The target was an LGFP repeat protein from the Mycobacteriaceae. Its binding site lay along a β-strand and took in the neighboring strands and loops, and the starting design was a 65-residue minibinder. All structures and effects on binding described here were computed, and none was tested by experiment.

Target sequence: MEGSFRTTCGAILCVLLCTCVSPTANSDVYQDYSTEPNGSHPAVFDSGQTAILTYTPNEAARPTIYGGRSIITYNGPGRGAGYATAQLGATASYVEADWNLGSGGTTSGALALGLYATAIPSGYLGDTLTPDSPAHVVFLDDHFEYGVWQNHGLAVIANVPYGRRFTTETQHVAVYVDKAAGQAWVLGPTGAVYGPFTHPQIKDVTAPYVTVEQFYGNASTDTRVEIQRWRASSDPVNPPMPRQ

Starting binder sequence: MDLSIIRQAVKDINPELFEDADPDEDEDDDWDFKFEPGDYMDVPGVMASYKDIFYFIPFAVLEKL

The two are predicted to dock like this:
Amino acid sequence: MEGSFRTTCGAILCVLLCTCVSPTANSDVYQDYSTEPNGSHPAVFDSGQTAILTYTPNEAARPTIYGGRSIITYNGPGRGAGYATAQLGATASYVEADWNLGSGGTTSGALALGLYATAIPSGYLGDTLTPDSPAHVVFLDDHFEYGVWQNHGLAVIANVPYGRRFTTETQHVAVYVDKAAGQAWVLGPTGAVYGPFTHPQIKDVTAPYVTVEQFYGNASTDTRVEIQRWRASSDPVNPPMPRQ
Amino acid sequence: MDLSIIRQAVKDINPELFEDADPDEDEDDDWDFKFEPGDYMDVPGVMASYKDIFYFIPFAVLEKL
């Protein structure tokens, strides 16, 4: 048992019964924005972890809660991105989100789900020294990209069309990582499962920082990137199963 | 923009792609290596392709090499 901490078994029974010592204390993260106040920037996820909230280029790009959603509507020149990061006790086995583009959504608006060796610093990924990532998945309106970051560069391993365009409708997407097998899988918004994707970093990199990213590259008053809820876990049991 | 720097950056991103290469074979594989300046997600940098994989290295990263 760490220091002054107590097992909170009564509050989160299934998870906390097994978390009497560090580093296994932090296996699940969950955030549902539906109960968050408008104008807020929640500093603690619903699951209890400190939210590492970063954004670029400045506060105009800061994701903000409105109507039960985390929204980026960056109105400045160039691009904007916002990041919500949780540190888990191990590399996540999955991360999933419910999200949508706003009215008129474009290929420059995206959700990214990523696993990183260290927290994403302030700054857009390409303008900073991006941490190593064995899984960085960018969901756009008509396709996703599975990639890895290594030595501050990106390799896009796959670029996969959905077969249709998604904009304002809620999309459920996920990334699965089987670290022991060195495999990753993607659940797309149609419900199709893609993979396996492989790269040595999946086995070789411990990436306990799970990040959801909202970004856009063209300022448009009609374009928004909205997250309703997301979750991740390093617990290997029973994420949605890949279907081939 | 120096080919040797870009090639090393790509190798640093995906070293397993080069594990089986004889040092002499690496020079023979250069004819499949393509790169050019461009933007990825509105970030300026070098876009490259090699053996059907797309790579992107931001200029901010290359300037530190």
């Amino acid at each position: 048992m760490e220091g002054s901490f107590r097992t909170t078994c009564g509050a989160i029974l299934c998870v906390l019964l097994c978390t009497c010592v560090s580093p296994t204390a932090n296996s699940d993260v969950y955030q549902d924005y539906s109960t968050e106040p408008n104008g807020s920037h929640p500093a603690v996820f619903d699951s209890g972890q400190t939210a590492i909230l970063t954004y670029t280029p400045n506060e105009a790009a800061r994701p903000t809660i409105y109507g039960g959603r985390s929204i980026i509507t960056y109105n400045g020149p160039g691009r904007g991105a916002g990041y919500a990061t949780a540190q888990l006790g191990a590399t996540a086995s999955y991360v999933e989100a419910d999200w949508n583009l706003g009215s008129g959504g474009t290929t420059s608006g995206a959700l990214a789900l990523g696993l990183y060796a260290t927290a994403i610093p302030s700054g857009y990924l390409g303008d900073t020294l991006t941490p190593d990532s064995p899984a960085h998945v960018v969901f756009l309106d008509d396709h996703f990209e599975y990639g890895v970051w290594q030595n501050h560069g990106l390799a896009v391993i796959a670029n996969v069309p959905y077969g249709r365009r998604f904009t304002t409708e809620t999309q459920h997407v996920a990334v699965y990582v089987d670290k022991a097998a060195g495999q990753a899988w993607v659940l797309g918004p149609t419900g199709a499962v893609y993979g396996p994707f492989t790269h040595p970093q999946i086995k070789d990199v411990t990436a306990p920082y799970v990040t959801v990213e909202q970004f856009y590259g063209n300022a448009s008053t009609d374009t928004r990137v909205e997250i309703q809820r997301w979750r991740a876990s390093s617990d290997p049991v029973n994420p949605p199963m890949p279907r081939q | 923009m120096d080919l040797s720097i870009i090639r090393q950056a790509v190798k640093d991103i995906n070293p397993e792609l080069f594990e089986d290469a004889d040092p002499d074979e690496d020079e023979d594989d250069d004819w499949d290596f393509k790169f050019e300046p461009g933007d990825y997600m509105d970030v300026p940098g070098v876009m490259a392709s090699y053996k059907d994989i797309f790579y992107f290295i931001p200029f901010a990263v290359l300037e530190k090499l």

At the start, the binder's third strand ran alongside the target strand, with backbone hydrogen bonds from binder Phe54 to target Val156 and from binder Phe56 to target Leu154. The binder's first helix lay by target Asn151 to Ala155, while binder residues 40 to 43 reached toward target Glu145, Phe215 and Arg79. Each candidate carried mutations in the binder and was compared with the current lead, initially this starting design.

The first candidate combined Ile13→Asp, Glu16→Leu, Asp42→Glu and Pro58→Leu. Helical Ile13 had rested on target Gly153, Leu154 and Ala155, and loop residue Glu16 on target Pro200. Asp42 had touched target Arg79 and Gly217, and Pro58 had touched target Gly126. The combination was predicted to lower affinity and was dropped. It could not be placed reliably on the target. Putting a charge against a nonpolar patch at position 13 may have been costly, but the blame could not be assigned to any one mutation.

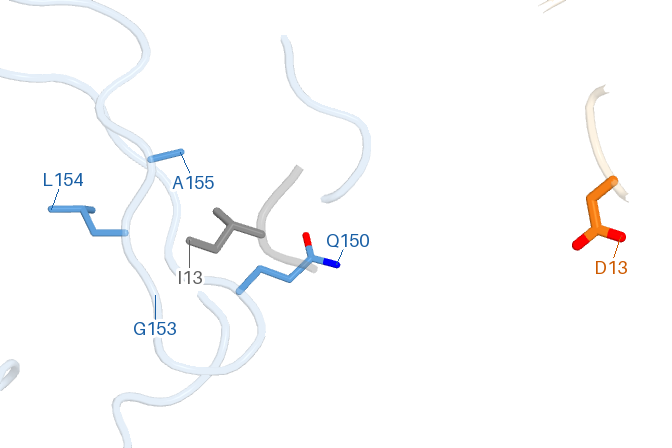
Ile13→Asp, laid onto the earlier pose near target Gln150, Gly153, Leu154 and Ala155, with the old side chain in gray, the new one in orange and target residues in blue. Here and below, any dashes link polar atoms that lie close in one sampled model; some don't hold up in repeat predictions, and the text doesn't count them.

Next came Met41→His, in a loop where methionine had leaned on target Phe215. Incorporating it was expected to boost affinity, and this candidate became the current lead. Histidine kept the Phe215 contact, reached target Leu140 and hydrogen-bonded to target Glu145, although binder Val43 lost touch with target Gly126. The ring probably suited this spot because it offered both a flat face for nonpolar neighbors and a hydrogen-bond donor for the carboxylate.

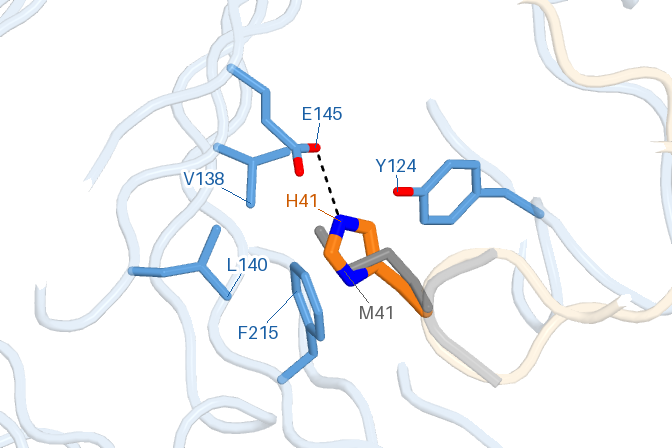
Met41→His with target Leu140, Glu145 and Phe215.

Val43→Ile enlarged a residue in the second strand that now sat against target Arg79 and Leu125. The binder's modeled hold on the target was about the same, so the current lead stayed. Isoleucine retained Arg79 but not Leu125, and its extra carbon apparently found nothing useful to fill.

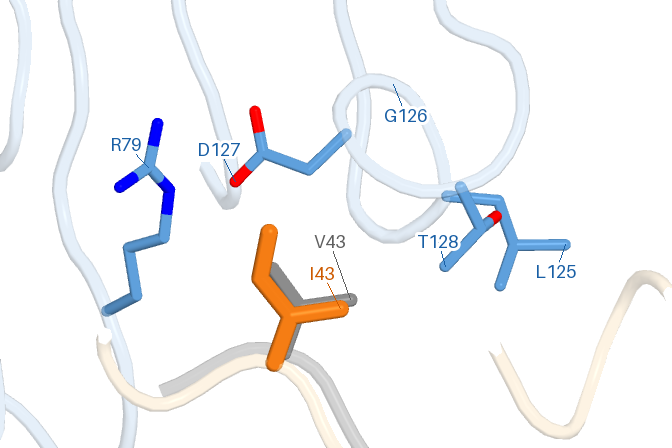
Val43→Ile with target Arg79, Leu125 and Gly126.

The fourth candidate carried Leu3→Asp, Ile13→Ala, Asn14→Phe and, again, Val43→Ile. Leu3 had no consistent target contact. Ile13 covered target Gly153, Leu154 and Ala155 and made a backbone hydrogen bond to target His199, which loop residue Asn14 only grazed. Val43 still met target Arg79 and Leu125. The predicted effect on binding was strongly favorable, and all four mutations passed into the current lead.

Phe14 took over the patch from Gly153 to Ala155, while Ala13 bonded through its backbone to target Gln150. Ile43 touched target Arg79 and Gly126, and Asp3 stayed off the interface. Elsewhere, binder Glu16 traded target Pro200 for a hydrogen bond to Gln150, and binder Ile53 settled on target Ala155 and Ile157. Plausibly, shrinking residue 13 made room for a ring that could lie flat over the exposed backbone at glycine, though this candidate did not separate the contributions.

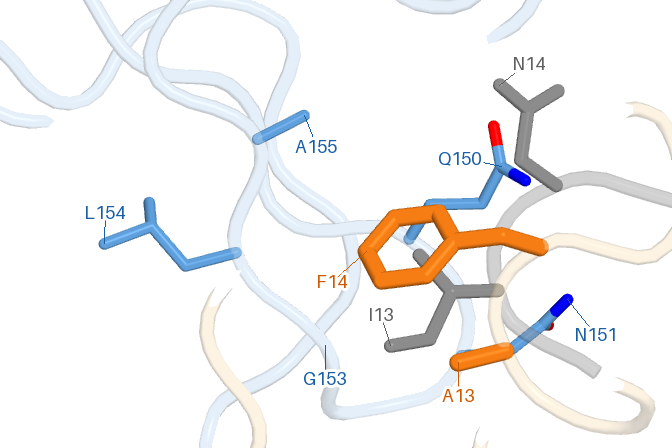
Ile13→Ala and Asn14→Phe, with the old binder laid onto the new pose, beside target Gln150, Gly153, Leu154 and Ala155.

Asp42→Gly removed a loop side chain that lay against target Arg79, Gly217 and Asn218. The computed call was that binding stayed essentially flat, and the mutation was not kept. Gly42 and its neighbor His41 formed backbone hydrogen bonds to target Arg79, and binder Asp39 bonded to target Asn218. These bonds may have made up for the lost side-chain contacts.

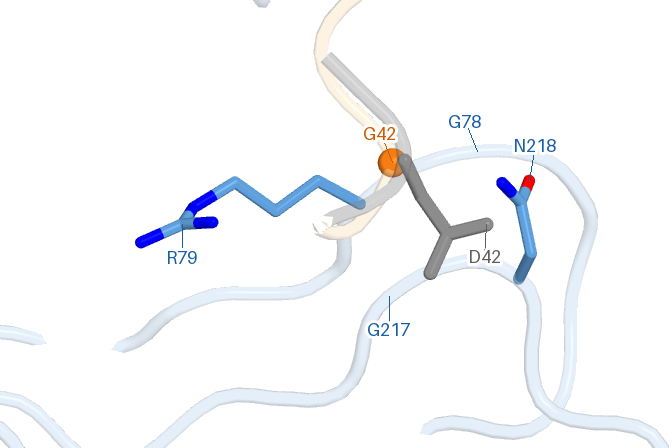
Asp42→Gly with target Arg79, Gly217 and Asn218.

Ala13→Gln put a longer, polar side chain where alanine had offered a backbone hydrogen bond to target Gln150. This variant was classed as affinity-lowering in the predictions and was set aside. Glutamine kept that bond and added packing and hydrogen bonds with target Asn151, while binder Phe14 slipped off target Ala155. The contacts did not clearly explain the decline, although hydrogen bonds at an exposed edge often gain little because they replace bonds to water.

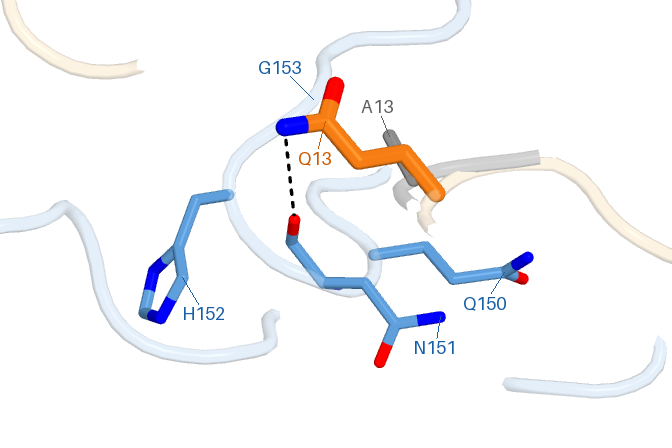
Ala13→Gln with target Gln150, Asn151, His152 and Gly153.

Arg7→Phe changed a first-helix residue with no lasting target contact. Introducing it was not expected to alter affinity appreciably, and the current lead stood. Phenylalanine made no steady contact either, presumably because the position lay too far from the target.

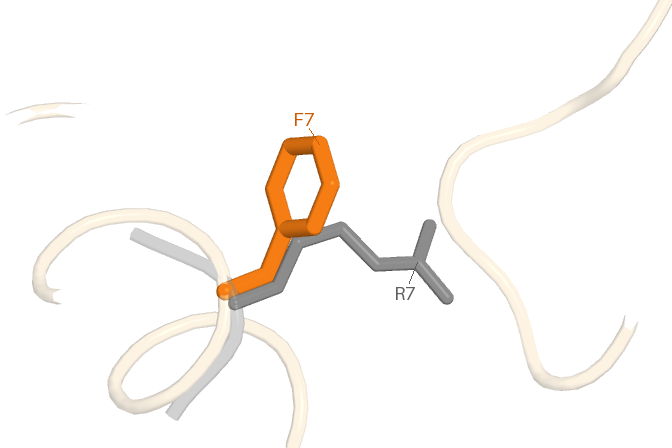
Arg7→Phe, with no target residue close enough to be drawn.

The eighth candidate joined Phe14→Asn, Tyr40→Phe, Asp52→Leu and Phe54→His. Phe14 had covered target Gly153 to Ala155. Tyr40, in the first strand, had hydrogen-bonded to target Glu145 and pressed on target Leu154 and Val156. Asp52 had only brushed target Val156 and Ile157, whereas Phe54 had both paired with and rested on Val156. With these mutations, the predicted hold loosened greatly, and the candidate was discarded. No dependable pose emerged. Losing the ring at 14 and the hydroxyl at 40 were plausible causes, but neither was isolated here.

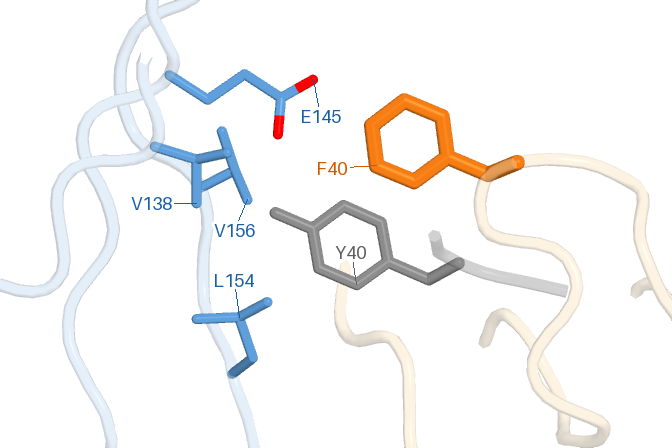
Tyr40→Phe, laid onto the earlier pose, with target Val138, Glu145, Leu154 and Val156.

Asp12→Ser altered a helical residue whose backbone bonded to target Asn151. Its computed effect on binding was roughly null, and it was not adopted. Serine made the same bond, and binder Ala13 gained contact with Asn151. Since the bond came from the main chain, the side chain probably mattered little.

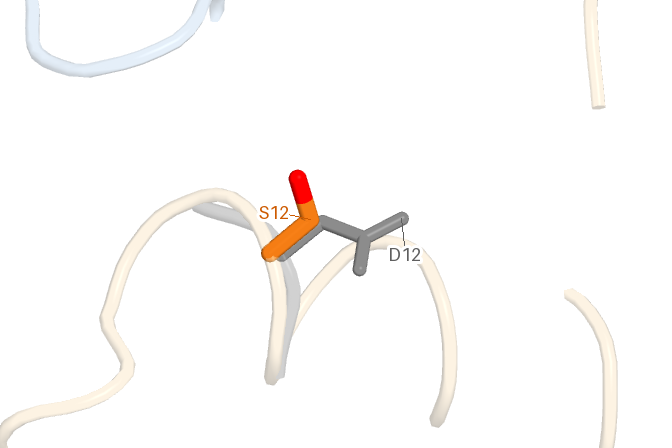
Asp12→Ser, shown without target residues because none was near enough to be drawn.

Ala13→Val, Phe33→Ile, Asp42→Gly and Phe54→Arg were then tried together. Ala13 had its backbone bond to target Gln150, and Phe33 had no regular target contact. Asp42 lay on target Arg79, Gly217 and Asn218, and Phe54 on target Val156. The prediction was for roughly level binding, leaving the current lead in place.

Arg54 preserved the backbone pairing with Val156 and formed a salt bridge with target Glu145. Val13 kept its bond and also engaged target Asn151, Gly42 only skimmed its neighbors, and Ile33 remained away from the target. Binder Asp39 and Lys64 gained hydrogen bonds to target Asn218 and Asp127, respectively, while binder Asp12 lost its bond and Phe14 left target Ala155. Gains and losses may have canceled.

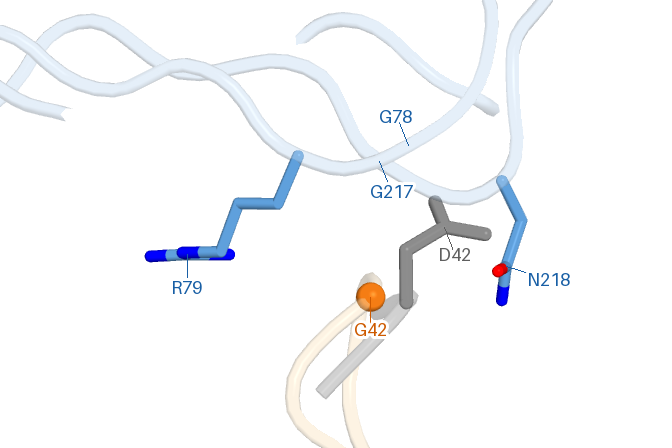
Asp42→Gly with target Gly78, Arg79, Gly217 and Asn218.

Phe14→Val substituted a small, branched side chain for the ring over target Gly153, Leu154 and Ala155. The variant was predicted to be strongly affinity-lowering and was not carried forward. Valine scarcely reached Gly153, and binder Ala13 and Glu16 both lost their hydrogen bonds to target Gln150. Being nonpolar was apparently not enough. The position seemed to need a side chain broad enough to cover the patch and steady the surrounding loop.

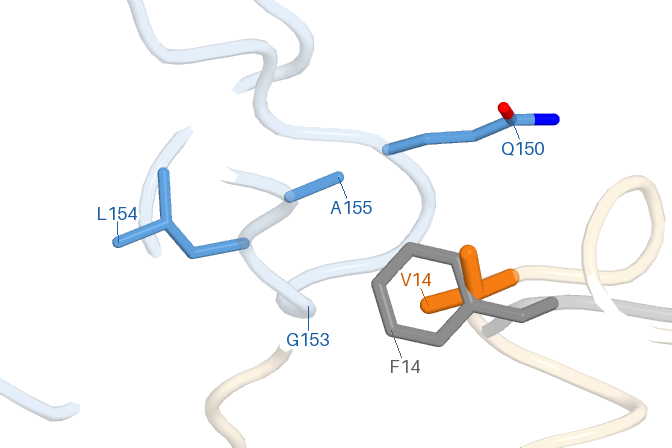
Phe14→Val with target Gln150, Gly153, Leu154 and Ala155.

Another candidate brought together Pro15→Arg, Tyr40→Met, Pro58→Tyr and Ala60→Arg. Pro15 had lightly touched target Gln150 and Asn151, as Ala60 had target Thr128. Tyr40 had engaged target Glu145, Leu154 and Val156, and Pro58 had rested on target Trp149. Incorporating the set was expected to reduce affinity sharply, so the current lead was retained. The pose was too uncertain to yield contacts. Replacing prolines may have loosened the backbone, and methionine lacked tyrosine's hydroxyl, but the effects could not be disentangled.

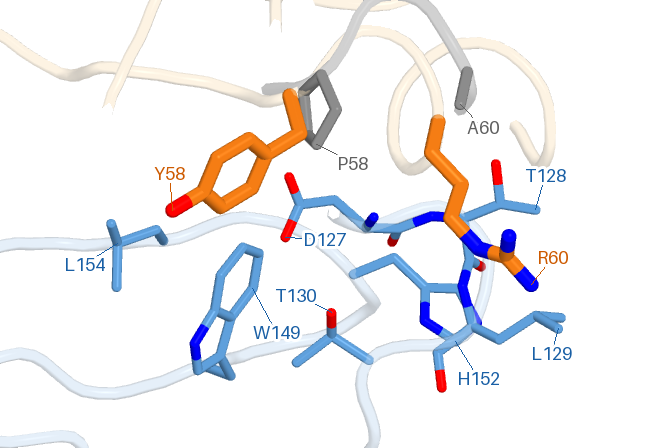
Ala60→Arg and Pro58→Tyr, laid onto the earlier pose, with target Thr128, Trp149, His152 and Leu154.

Phe14→Trp placed a larger ring system at the loop position facing target Gly153, Leu154 and Ala155. The modeled hold was essentially unchanged, and phenylalanine stayed. Tryptophan covered Gly153 and Leu154 and touched target Gln150 in place of Ala155, while binder Ala13 gained a backbone bond to target Asn151. Set beside the valine result, this suggested that a broad aromatic face mattered more than its exact shape.

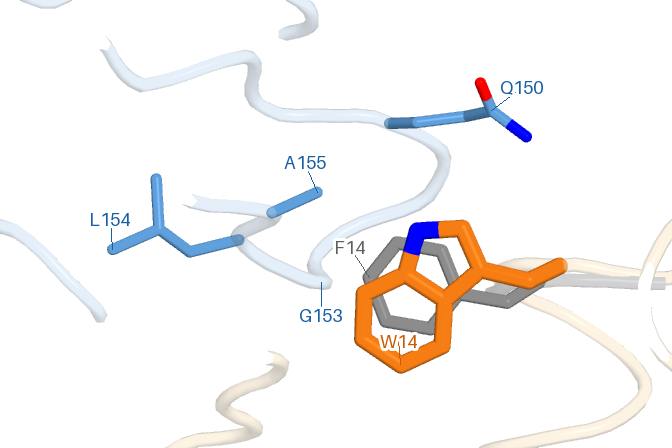
Phe14→Trp with target Gln150, Gly153 and Leu154.

Tyr40→Val shortened the strand residue that hydrogen-bonded to target Glu145 and lay across target Leu154 and Val156. Its predicted effect on binding was strongly unfavorable, and it was rejected. The binder shifted, leaving Val40 against target Trp149 and Leu154, and binder His41 lost both target Leu140 and Glu145. New contacts, including a salt bridge from binder Asp39 to target Arg79, did not compensate. Tyrosine probably fixed the pose by spanning the nonpolar surface while delivering its hydroxyl to the carboxylate.

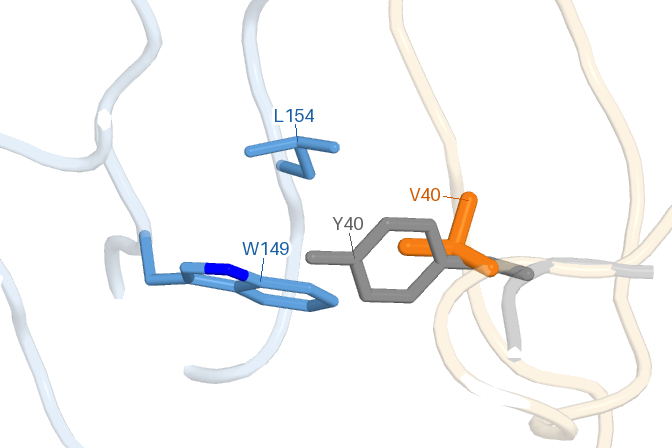
Tyr40→Val, with the old binder laid onto the new pose, beside target Trp149 and Leu154.

Tyr55→Asn changed a third-strand residue that lay on target Ala155. By the computed estimate, binding was far down, and the current lead remained. Asparagine made only glancing contact with target Leu154 and Ala155. Binder Tyr40 also lost target Val156, and binder Ile53 lost Ala155. The ring therefore seemed to support packing along the paired strands, a role poorly suited to a short polar side chain that is also unfavorable in β-strands.

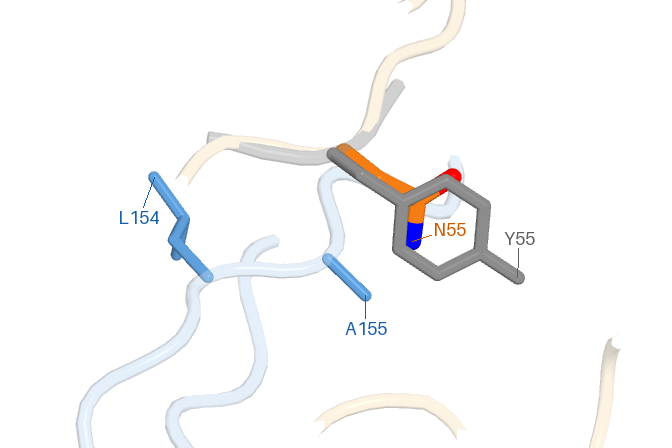
Tyr55→Asn with target Leu154 and Ala155.

The best design overall was the fourth candidate, which differed from the start by Leu3→Asp, Ile13→Ala, Asn14→Phe, Met41→His and Val43→Ile. It was predicted to bind far better than the starting design, and its interface was modeled with confidence.

Final binder sequence: MDDSIIRQAVKDAFPELFEDADPDEDEDDDWDFKFEPGDYHDIPGVMASYKDIFYFIPFAVLEKL

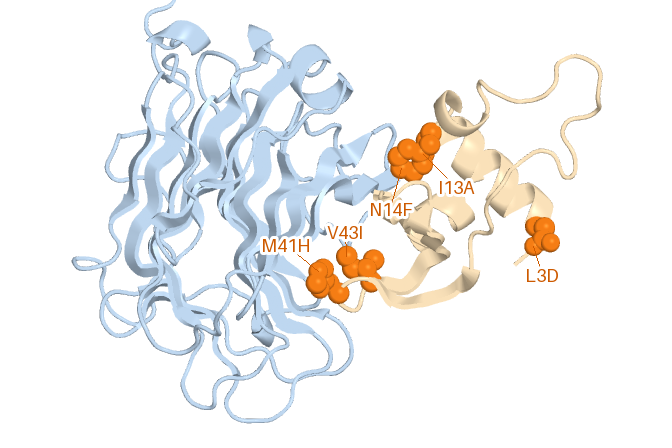
The final complex, with the target in pale blue, the binder in pale orange and side chains that differ from the start as orange spheres.

The predictions favored a binder that paired its backbone with target Leu154 and Val156 through positions 56 and 54, then covered the adjacent surface with rings. These were phenylalanine or tryptophan at 14 over target Gly153 and Leu154, and tyrosine at 55 over target Ala155. Near target Glu145, they favored side chains that could both pack and donate a hydrogen bond, namely tyrosine at 40 and histidine at 41.

Binder positions 7, 12, 42 and 43 tolerated the substitutions tried, as did position 54 when arginine came with other mutations. Alanine was preferred to glutamine at 13. The changes to avoid were small replacements for the rings at 14, 40 and 55, each of which cost neighboring residues their contacts and greatly weakened predicted binding.